How does an antibody grip a surface where positive and negative charges sit side by side? That was the problem posed by this site on large ribosomal subunit protein uL29 from Archaeoglobus fulgidus, where arginines and glutamates surrounded a few hydrophobic side chains. Every structure and outcome here was computed, and none was measured.

The target: MKAVKMKEIREMSREEKLRKLRELELELLKLRTLVRSGGAVENPGRINLIRKDIARLKMALCEEGYRV

The starting antibody Fv: VH: QVQLVQSGAEVKKPGASVKVSCKASGYIFNIGPINWMRQAPGQGLEWMGWILISAGHPKYADKFQGRVTFTLDTSISTAYMELSRLRSDDTAVYYCARPQYGTDAFAYWGQGTLVTVSS VL: DVVMTQSPLSLPVTLGQPASISCRSSQSLVDVYGDSELHWYLQKPGQSPQLLIYKASNRFSGVPDRFSGSGSGTDFTLKISRVEAEDVGVYYCMQSLDYPYTFGQGTKLEIK

Predicted structure:
Amino acid sequence: MKAVKMKEIREMSREEKLRKLRELELELLKLRTLVRSGGAVENPGRINLIRKDIARLKMALCEEGYRV
Amino acid sequence: QVQLVQSGAEVKKPGASVKVSCKASGYIFNIGPINWMRQAPGQGLEWMGWILISAGHPKYADKFQGRVTFTLDTSISTAYMELSRLRSDDTAVYYCARPQYGTDAFAYWGQGTLVTVSS
Amino acid sequence: DVVMTQSPLSLPVTLGQPASISCRSSQSLVDVYGDSELHWYLQKPGQSPQLLIYKASNRFSGVPDRFSGSGSGTDFTLKISRVEAEDVGVYYCMQSLDYPYTFGQGTKLEIK
């Protein structure tokens, strides 16, 4: 799964990568806000999965010579 | 200054393969893409794909998938494009190009390599 | 594929007069940051293309200020305020929003 996902990320356009990065960062912010408020997280592993995908997107953008 | 220097003109018969080199200088050959384009005589430009220098990972335009291969030799700062099963309509000038840092705009172009496919 | 349509395809101009080239895309070229992923190149006779304008309106380093780009979304214009003999060649727009990257057909600028 993760190795296949990095390959998919590298094949995305820069616009697709940036759009996805923005979406994931907003989702992460929402989940962290929910946890701080004492709310339940429906998928406890979701925060970690989002963080890993953000890191992969930033790596791929760096490989293209783009700074995020 | 960034420079991209390509290999010389080639004449090939249909069914053969051609490998064009693109040697980079004036920057560290470690990140960013090298893009490949072609231009048939009297025609416009066509994007063929790119290869990421750091990952060695290529992206091919669907039209060329299965016939084109991009490779690197990082020890000599060189990218390669190989096109197989050549046809007469593959006759074109082939270009490598590199975007300026932070954009997809191709700021640096090789001088072009004429590949002629004739019987 | 994003189709890039240039007009005119042939542009004869008198030295010292302005020139204007249009480029239209089949879909919006605006990225997530609001930039238009549209670039202009000049290919002088017998030469490789050279970058003039990136992201619709930004002049590349060393490009004379008589060149300017404008537009956003789907409609873009390259203007030359006063055409010089060295401006002869074929002008291409290119989009880099989506794969495959695609070029316009080219506009051949000639001195009449």
């Amino acid at each position: 799964m993760k190795a296949v996902k990095m390959k998919e990320i590298r094949e995305m356009s820069r616009e697709e990568k940036l759009r996805k990065l923005r979406e994931l960062e907003l989702e992460l912010l929402k989940l962290r806000t929910l946890v701080r408020s004492g709310g339940a997280v429906e998928n406890p592993g979701r925060i970690n999965l989002i963080r890993k995908d953000i890191a992969r997107l930033k790596m791929a953008l760096c490989e293209e010579g783009y700074r995020v | 200054q960034v420079q991209l220097v390509q290999s010389g003109a080639e004449v090939k018969k249909p069914g053969a393969s051609v490998k064009v080199s693109c040697k980079a200088s004036g920057y560290i050959f470690n990140i960013g893409p090298i893009n490949w384009m072609r231009q048939a005589p009297g025609q416009g430009l066509e994007w063929m794909g790119w290869i990421l220098i750091s990952a060695g990972h290529p992206k091919y335009a669907d039209k060329f998938q299965g016939r084109v291969t991009f490779t690197l030799d990082t020890s000599i700062s060189t990218a390669y494009m190989e096109l197989s099963r050549l046809r007469s309509d593959d006759t074109a000038v082939y270009y490598c190009a590199r975007p300026q840092y932070g954009t997809d705009a191709f700021a640096y172009w090789g001088q072009g390599t004429l590949v002629t496919v004739s019987s | 594929d994003v189709v890039m349509t240039q007009s005119p395809l042939s542009l004869p101009v008198t030295l010292g007069q302005p020139a204007s080239i249009s480029c239209r895309s089949s879909q919006s070229l605006v990225d997530v940051y609001g930039d238009s992923e549209l670039h202009w190149y000049l290919q002088k006779p017998g030469q490789s293309p050279q970058l003039l304008i990136y992201k619709a309106s930004n002049r590349f380093s060393g490009v004379p200020d008589r060149f300017s780009g404008s537009g956003s979304g789907t409609d873009f214009t390259l203007k030359i305020s006063r055409v010089e003999a060295e401006d002869v060649g074929v002008y291409y727009c290119m989009q880099s929003l989506d794969y495959p990257y695609t070029f316009g057909q080219g506009t051949k600028l000639e001195i009449k």

HC and LC mark the binder's heavy and light chains, each numbered sequentially, and residues without a chain label belong to the target. The parent is the best design at each point.

## Mutant 1: HC G102D

HC G102D, in CDR-H3, was predicted to be advantageous and became the parent. The glycine had offered a backbone hydrogen bond to R14. Aspartate instead engaged the target's C-terminal loop, hydrogen-bonding to the backbones of G65 and R67 and forming a salt bridge with R67.

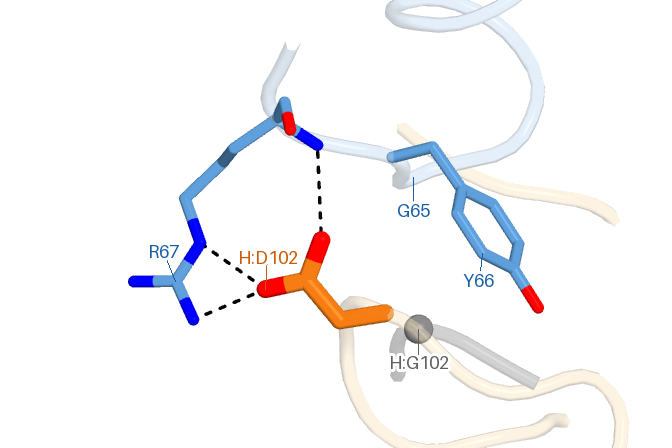
HC G102D beside G65, Y66 and R67, with the old side chain gray, the new one orange and target residues blue. Dashes in these pictures mark polar contacts in a single prediction; the text follows the consensus of the predictions, so the two can differ.

## Mutant 2: LC Y33K

LC Y33K was predicted to be severely damaging. This CDR-L1 tyrosine had rested against L18 and R22, and lysine left no reliable pose. Plausibly, it removed a broad packing surface while bringing positive charge near an arginine.

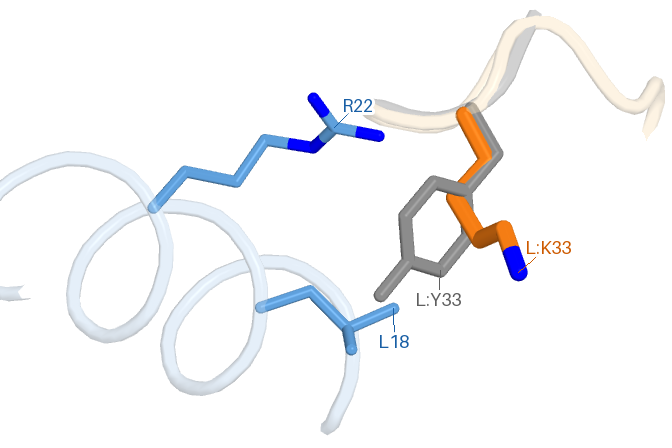
LC Y33K laid onto the parent's pose, near L18 and R22.

## Mutant 3: LC D31I/L97H/Y101L

LC D31I/L97H/Y101L was predicted to be tolerated, and the parent stayed. Isoleucine replaced a like-charge encounter with E15 by packing, histidine kept contact with E15, and LC position 101 still had no steady partner. LC Y33 lost R22, perhaps offsetting any gain.

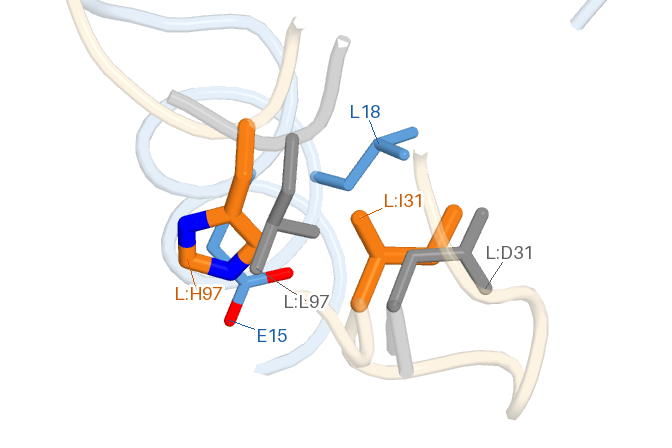
LC D31I/L97H with E15 and L18.

## Mutant 4: HC L52R/D102Y/D104W

For HC L52R/D102Y/D104W, the prediction was severe damage, with no dependable pose. The leucine had lain against E63 and E64, and the aspartates had paired with R67 and R14. Lost salt bridges or added bulk could have been responsible.

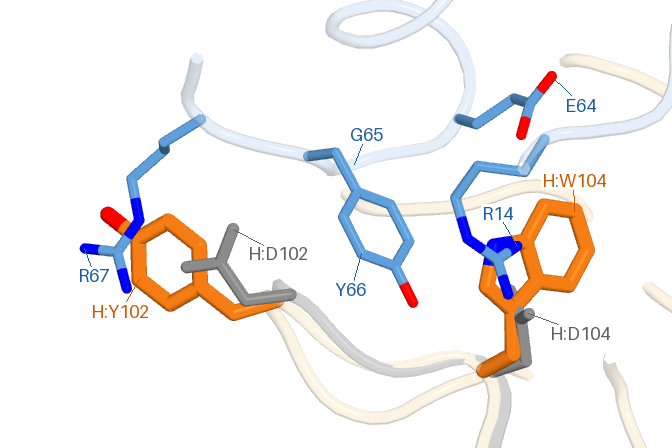
HC D102Y/D104W overlaid on the parent's pose, near R14 and E64 through R67.

## Mutant 5: HC D102E

HC D102E was predicted to be tolerated and was not kept. The longer acid preserved the hydrogen bonds to G65 and R67 and reached Y66, but gave up the R67 salt bridge. With neighbouring contacts also rearranging, that bridge appeared replaceable.

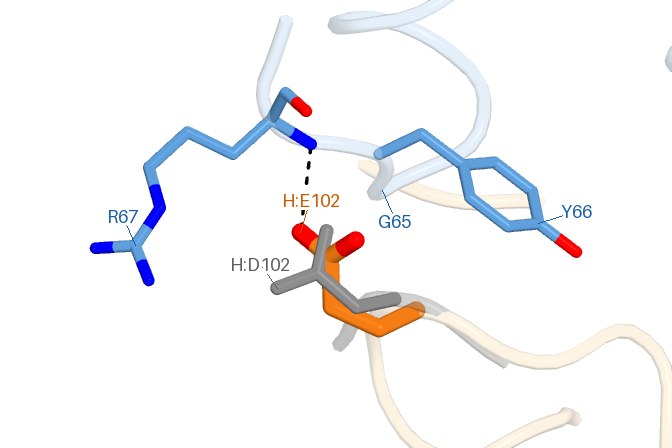
HC D102E alongside G65, Y66 and R67.

## Mutant 6: HC P58M/T103Y/D104E

HC P58M/T103Y/D104E was predicted to be highly damaging, and the binder could not be placed reliably. The proline and threonine had only grazed E11 and Y66, whereas the aspartate had paired with R14. Since charge was conserved, size or loop shape seemed the likelier trouble.

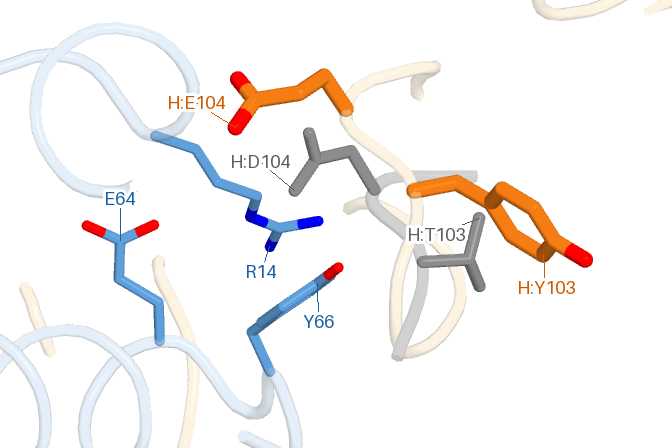
HC T103Y/D104E with R14, E64 and Y66.

## Mutant 7: HC H57Y/D104N, LC E37H

Together, HC H57Y/D104N and LC E37H were predicted to be advantageous, and all were carried forward. In CDR-H2, tyrosine kept the old R10 contact and E11 hydrogen bond while reaching K7. Asparagine held R14 by a hydrogen bond instead of a salt bridge. LC H37 met R14 and Y66, where glutamate had lacked a steady partner. Elsewhere, LC Y33 gained a hydrogen bond to E25. No single mutation could take the credit.

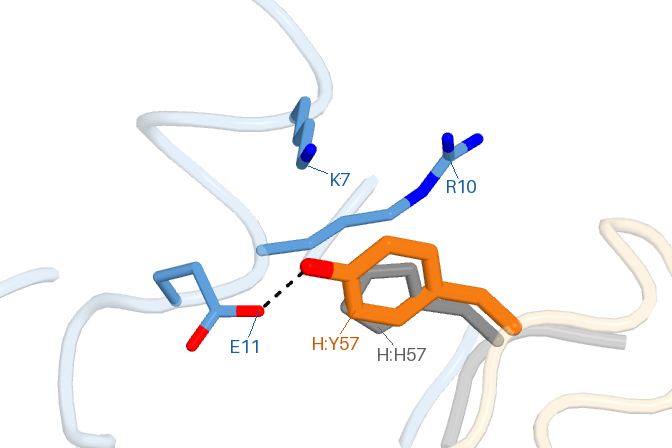
HC H57Y against K7, R10 and E11.

## Mutant 8: HC L52W

HC L52W alone was predicted to be severely damaging, leaving no trustworthy pose. The CDR-H2 leucine had fitted against E63 and E64, and the much larger indole probably lacked room.

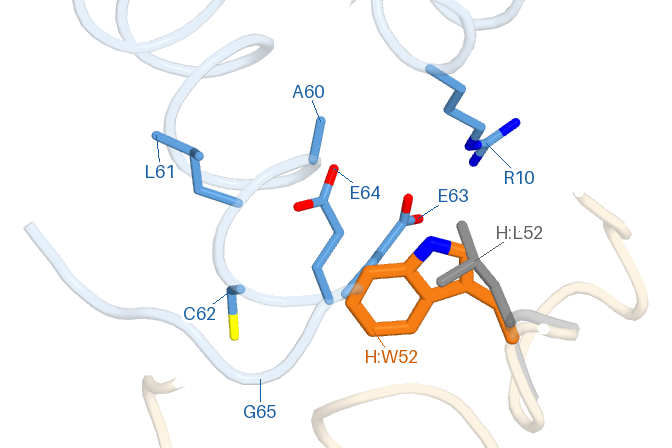
HC L52W placed on the parent's pose, near R10 and A60 through G65.

## Mutant 9: HC L52N, LC D31W/Y33E

HC L52N with LC D31W/Y33E was predicted to be very damaging, and the pose shifted. Asparagine lost E64, while tryptophan added R14, Y66 and R67. Glutamate touched only R67 and V68, abandoning the tyrosine's hold on L18, L21, R22 and E25. The new contacts apparently could not repay those losses.

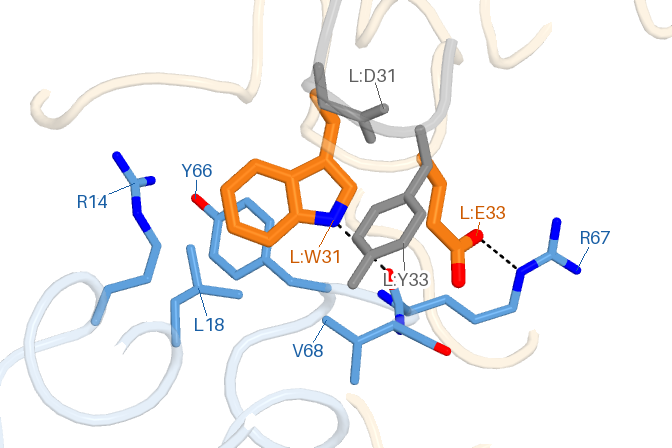
LC D31W/Y33E near R14, L18 and Y66 through V68, with the parent laid onto the new pose.

## Mutant 10: HC P33A/D102Y, LC H37Q

HC P33A/D102Y with LC H37Q was predicted to be tolerated, leaving the parent in place. In a shifted pose, alanine lost E64 and glutamine lost R14 and Y66. Tyrosine kept the aspartate's contact with R67 and added Y66, which may have compensated.

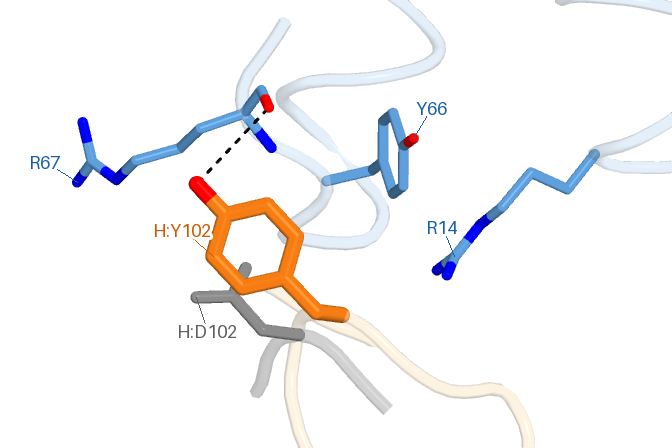
HC D102Y near R14, Y66 and R67, with the parent superimposed on the new pose.

## Mutant 11: HC S54T/N104L, LC Y33A

HC S54T/N104L with LC Y33A was predicted to be damaging. Threonine gained a hydrogen bond to E63, and leucine lay against R14, G65 and Y66 without the asparagine's hydrogen bond. Alanine kept none of the tyrosine's contacts, a likely cost, though not an isolated one.

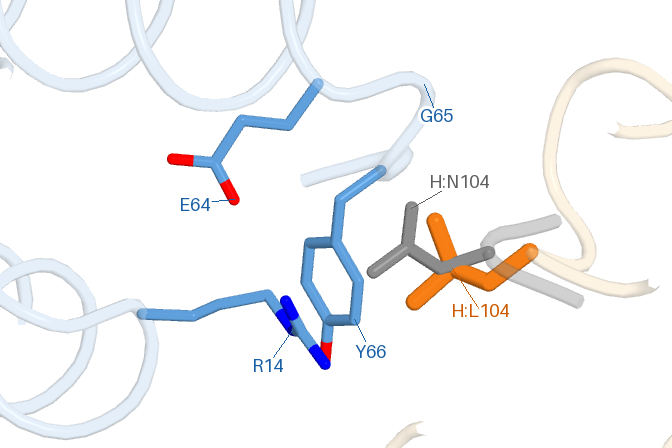
HC N104L among R14, E64, G65 and Y66.

## Mutant 12: LC V32E

Severe damage was predicted for LC V32E, which yielded no credible pose. Valine had nestled among L18, R19 and R22. An acid might seem suited to those arginines, but their stems are hydrocarbon, and this spot probably needed nonpolar packing.

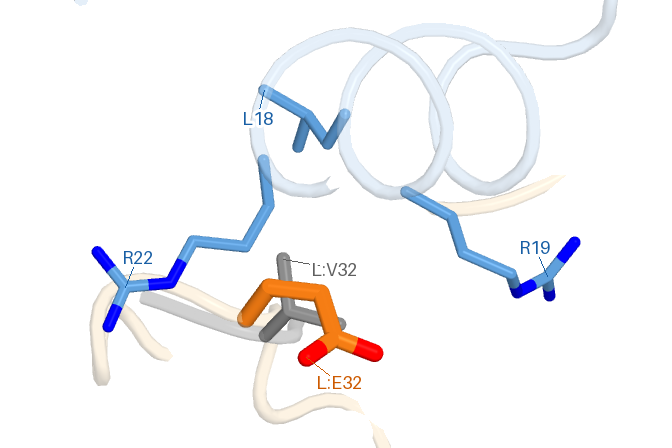
LC V32E with L18, R19 and R22.

## Mutant 13: HC P99V

HC P99V was predicted to be advantageous and entered the parent. Both residues, at the base of CDR-H3, merely brushed E64, and the only addition was LC D98 approaching the like-charged E15. The contacts did not explain the gain.

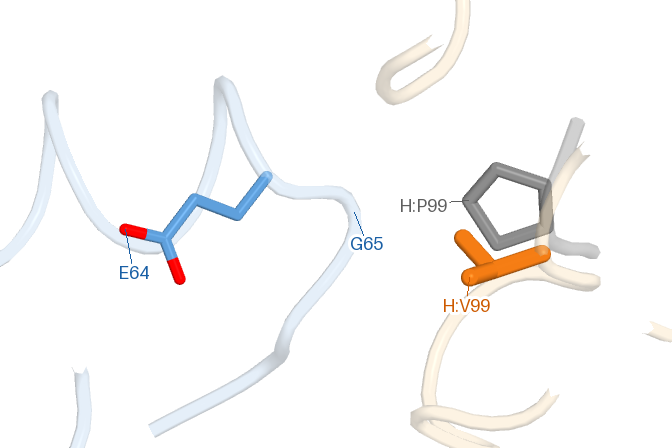
HC P99V near E64 and G65.

## Mutant 14: HC S54R/G56N, LC S96D

HC S54R/G56N with LC S96D was predicted to be advantageous and became the parent. Neither new HC residue contacted the target steadily. The CDR-L3 aspartate kept the serine's backbone hydrogen bond to R14 and added a salt bridge. That pairing was the most visible explanation, although it was never tested alone.

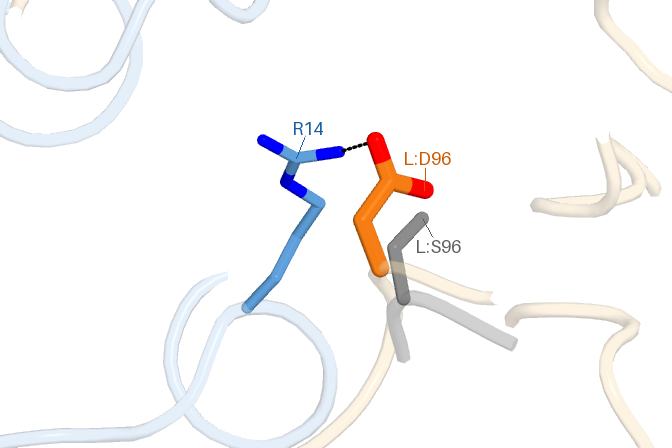
LC S96D beside R14.

## Mutant 15: HC L52Y, LC V32L/Y33M

The combination of HC L52Y and LC V32L/Y33M was predicted to be damaging. The new tyrosine lost R10 and E64, and the new leucine lost L18. Methionine only skimmed R22, without the hydrogen bonds to its backbone and to E25. Hydrophobicity alone seemed insufficient without the matching shape.

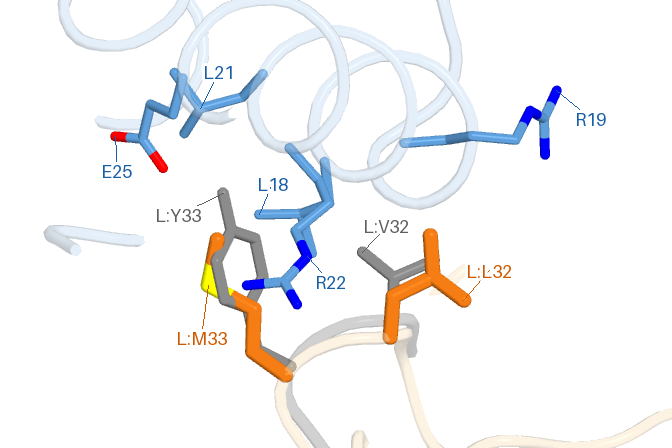
LC V32L/Y33M along L18, R19, L21, R22 and E25.

## Mutant 16: HC L52N, LC H37D/L97R

HC L52N with LC H37D/L97R was predicted to be strongly damaging. Asparagine bonded to the E63 backbone but lost R10 and E64, and aspartate scarcely reached R14 and Y66. Arginine gained a salt bridge to E15 but lost the leucine's backbone hydrogen bonds with R14 and E15. The new charge pair apparently could not cover so many losses.

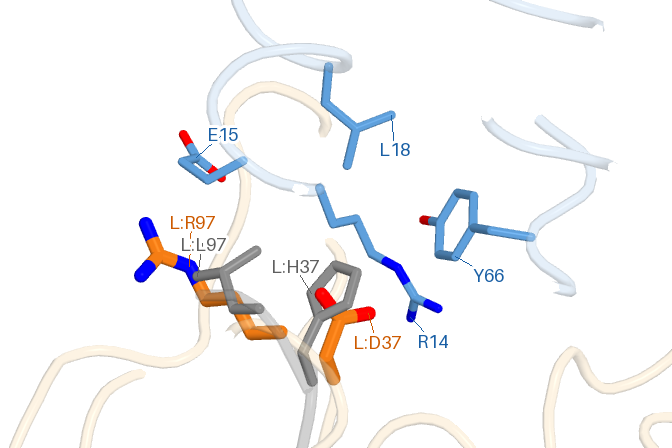
LC H37D/L97R with R14, E15, L18 and Y66.

## Mutant 17: LC H37W/D96R/L97H

LC H37W/D96R/L97H was predicted to be severely damaging. Tryptophan still met R14 and Y66, but histidine lost the backbone bonds to R14 and E15. Arginine reached Y66 while replacing the R14 salt bridge with a like charge, probably a poor exchange.

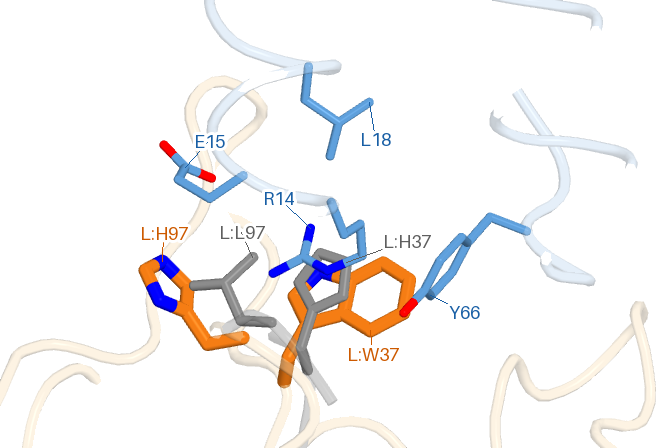
LC H37W/L97H near R14, E15, L18 and Y66.

## The resulting design

Mutant 14 was the best overall, carrying HC S54R/G56N/H57Y/P99V/G102D/D104N and LC E37H/S96D. It was predicted to be far better than the start, with moderate confidence in its interface.

Its sequence: VH: QVQLVQSGAEVKKPGASVKVSCKASGYIFNIGPINWMRQAPGQGLEWMGWILIRANYPKYADKFQGRVTFTLDTSISTAYMELSRLRSDDTAVYYCARVQYDTNAFAYWGQGTLVTVSS VL: DVVMTQSPLSLPVTLGQPASISCRSSQSLVDVYGDSHLHWYLQKPGQSPQLLIYKASNRFSGVPDRFSGSGSGTDFTLKISRVEAEDVGVYYCMQDLDYPYTFGQGTKLEIK

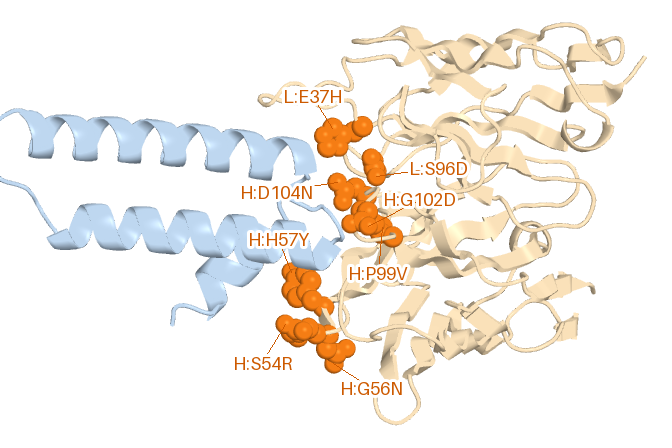
The final complex, with the target pale blue, the binder pale orange and side chains changed from the start as orange spheres.

So what did this target want? Along the helix from L18 to E25, the predictions favored a compact hydrophobe, LC V32, and a ring able to hydrogen-bond, LC Y33. Around R14 and Y66, they favored the acid LC D96, the polar LC H37 and HC N104, and the backbone bonds of LC L97, although these were only changed in groups. HC Y57 covered K7, R10 and E11, while a medium-sized hydrophobe, HC L52, suited E63 and E64. Near R67, HC position 102 preferred aspartate to glycine but also accepted glutamate or, in combination, tyrosine.

The predictions argued against charge at LC positions 32 and 33, against bulky or polar replacements for HC L52 and, less directly, against a positive residue facing R14.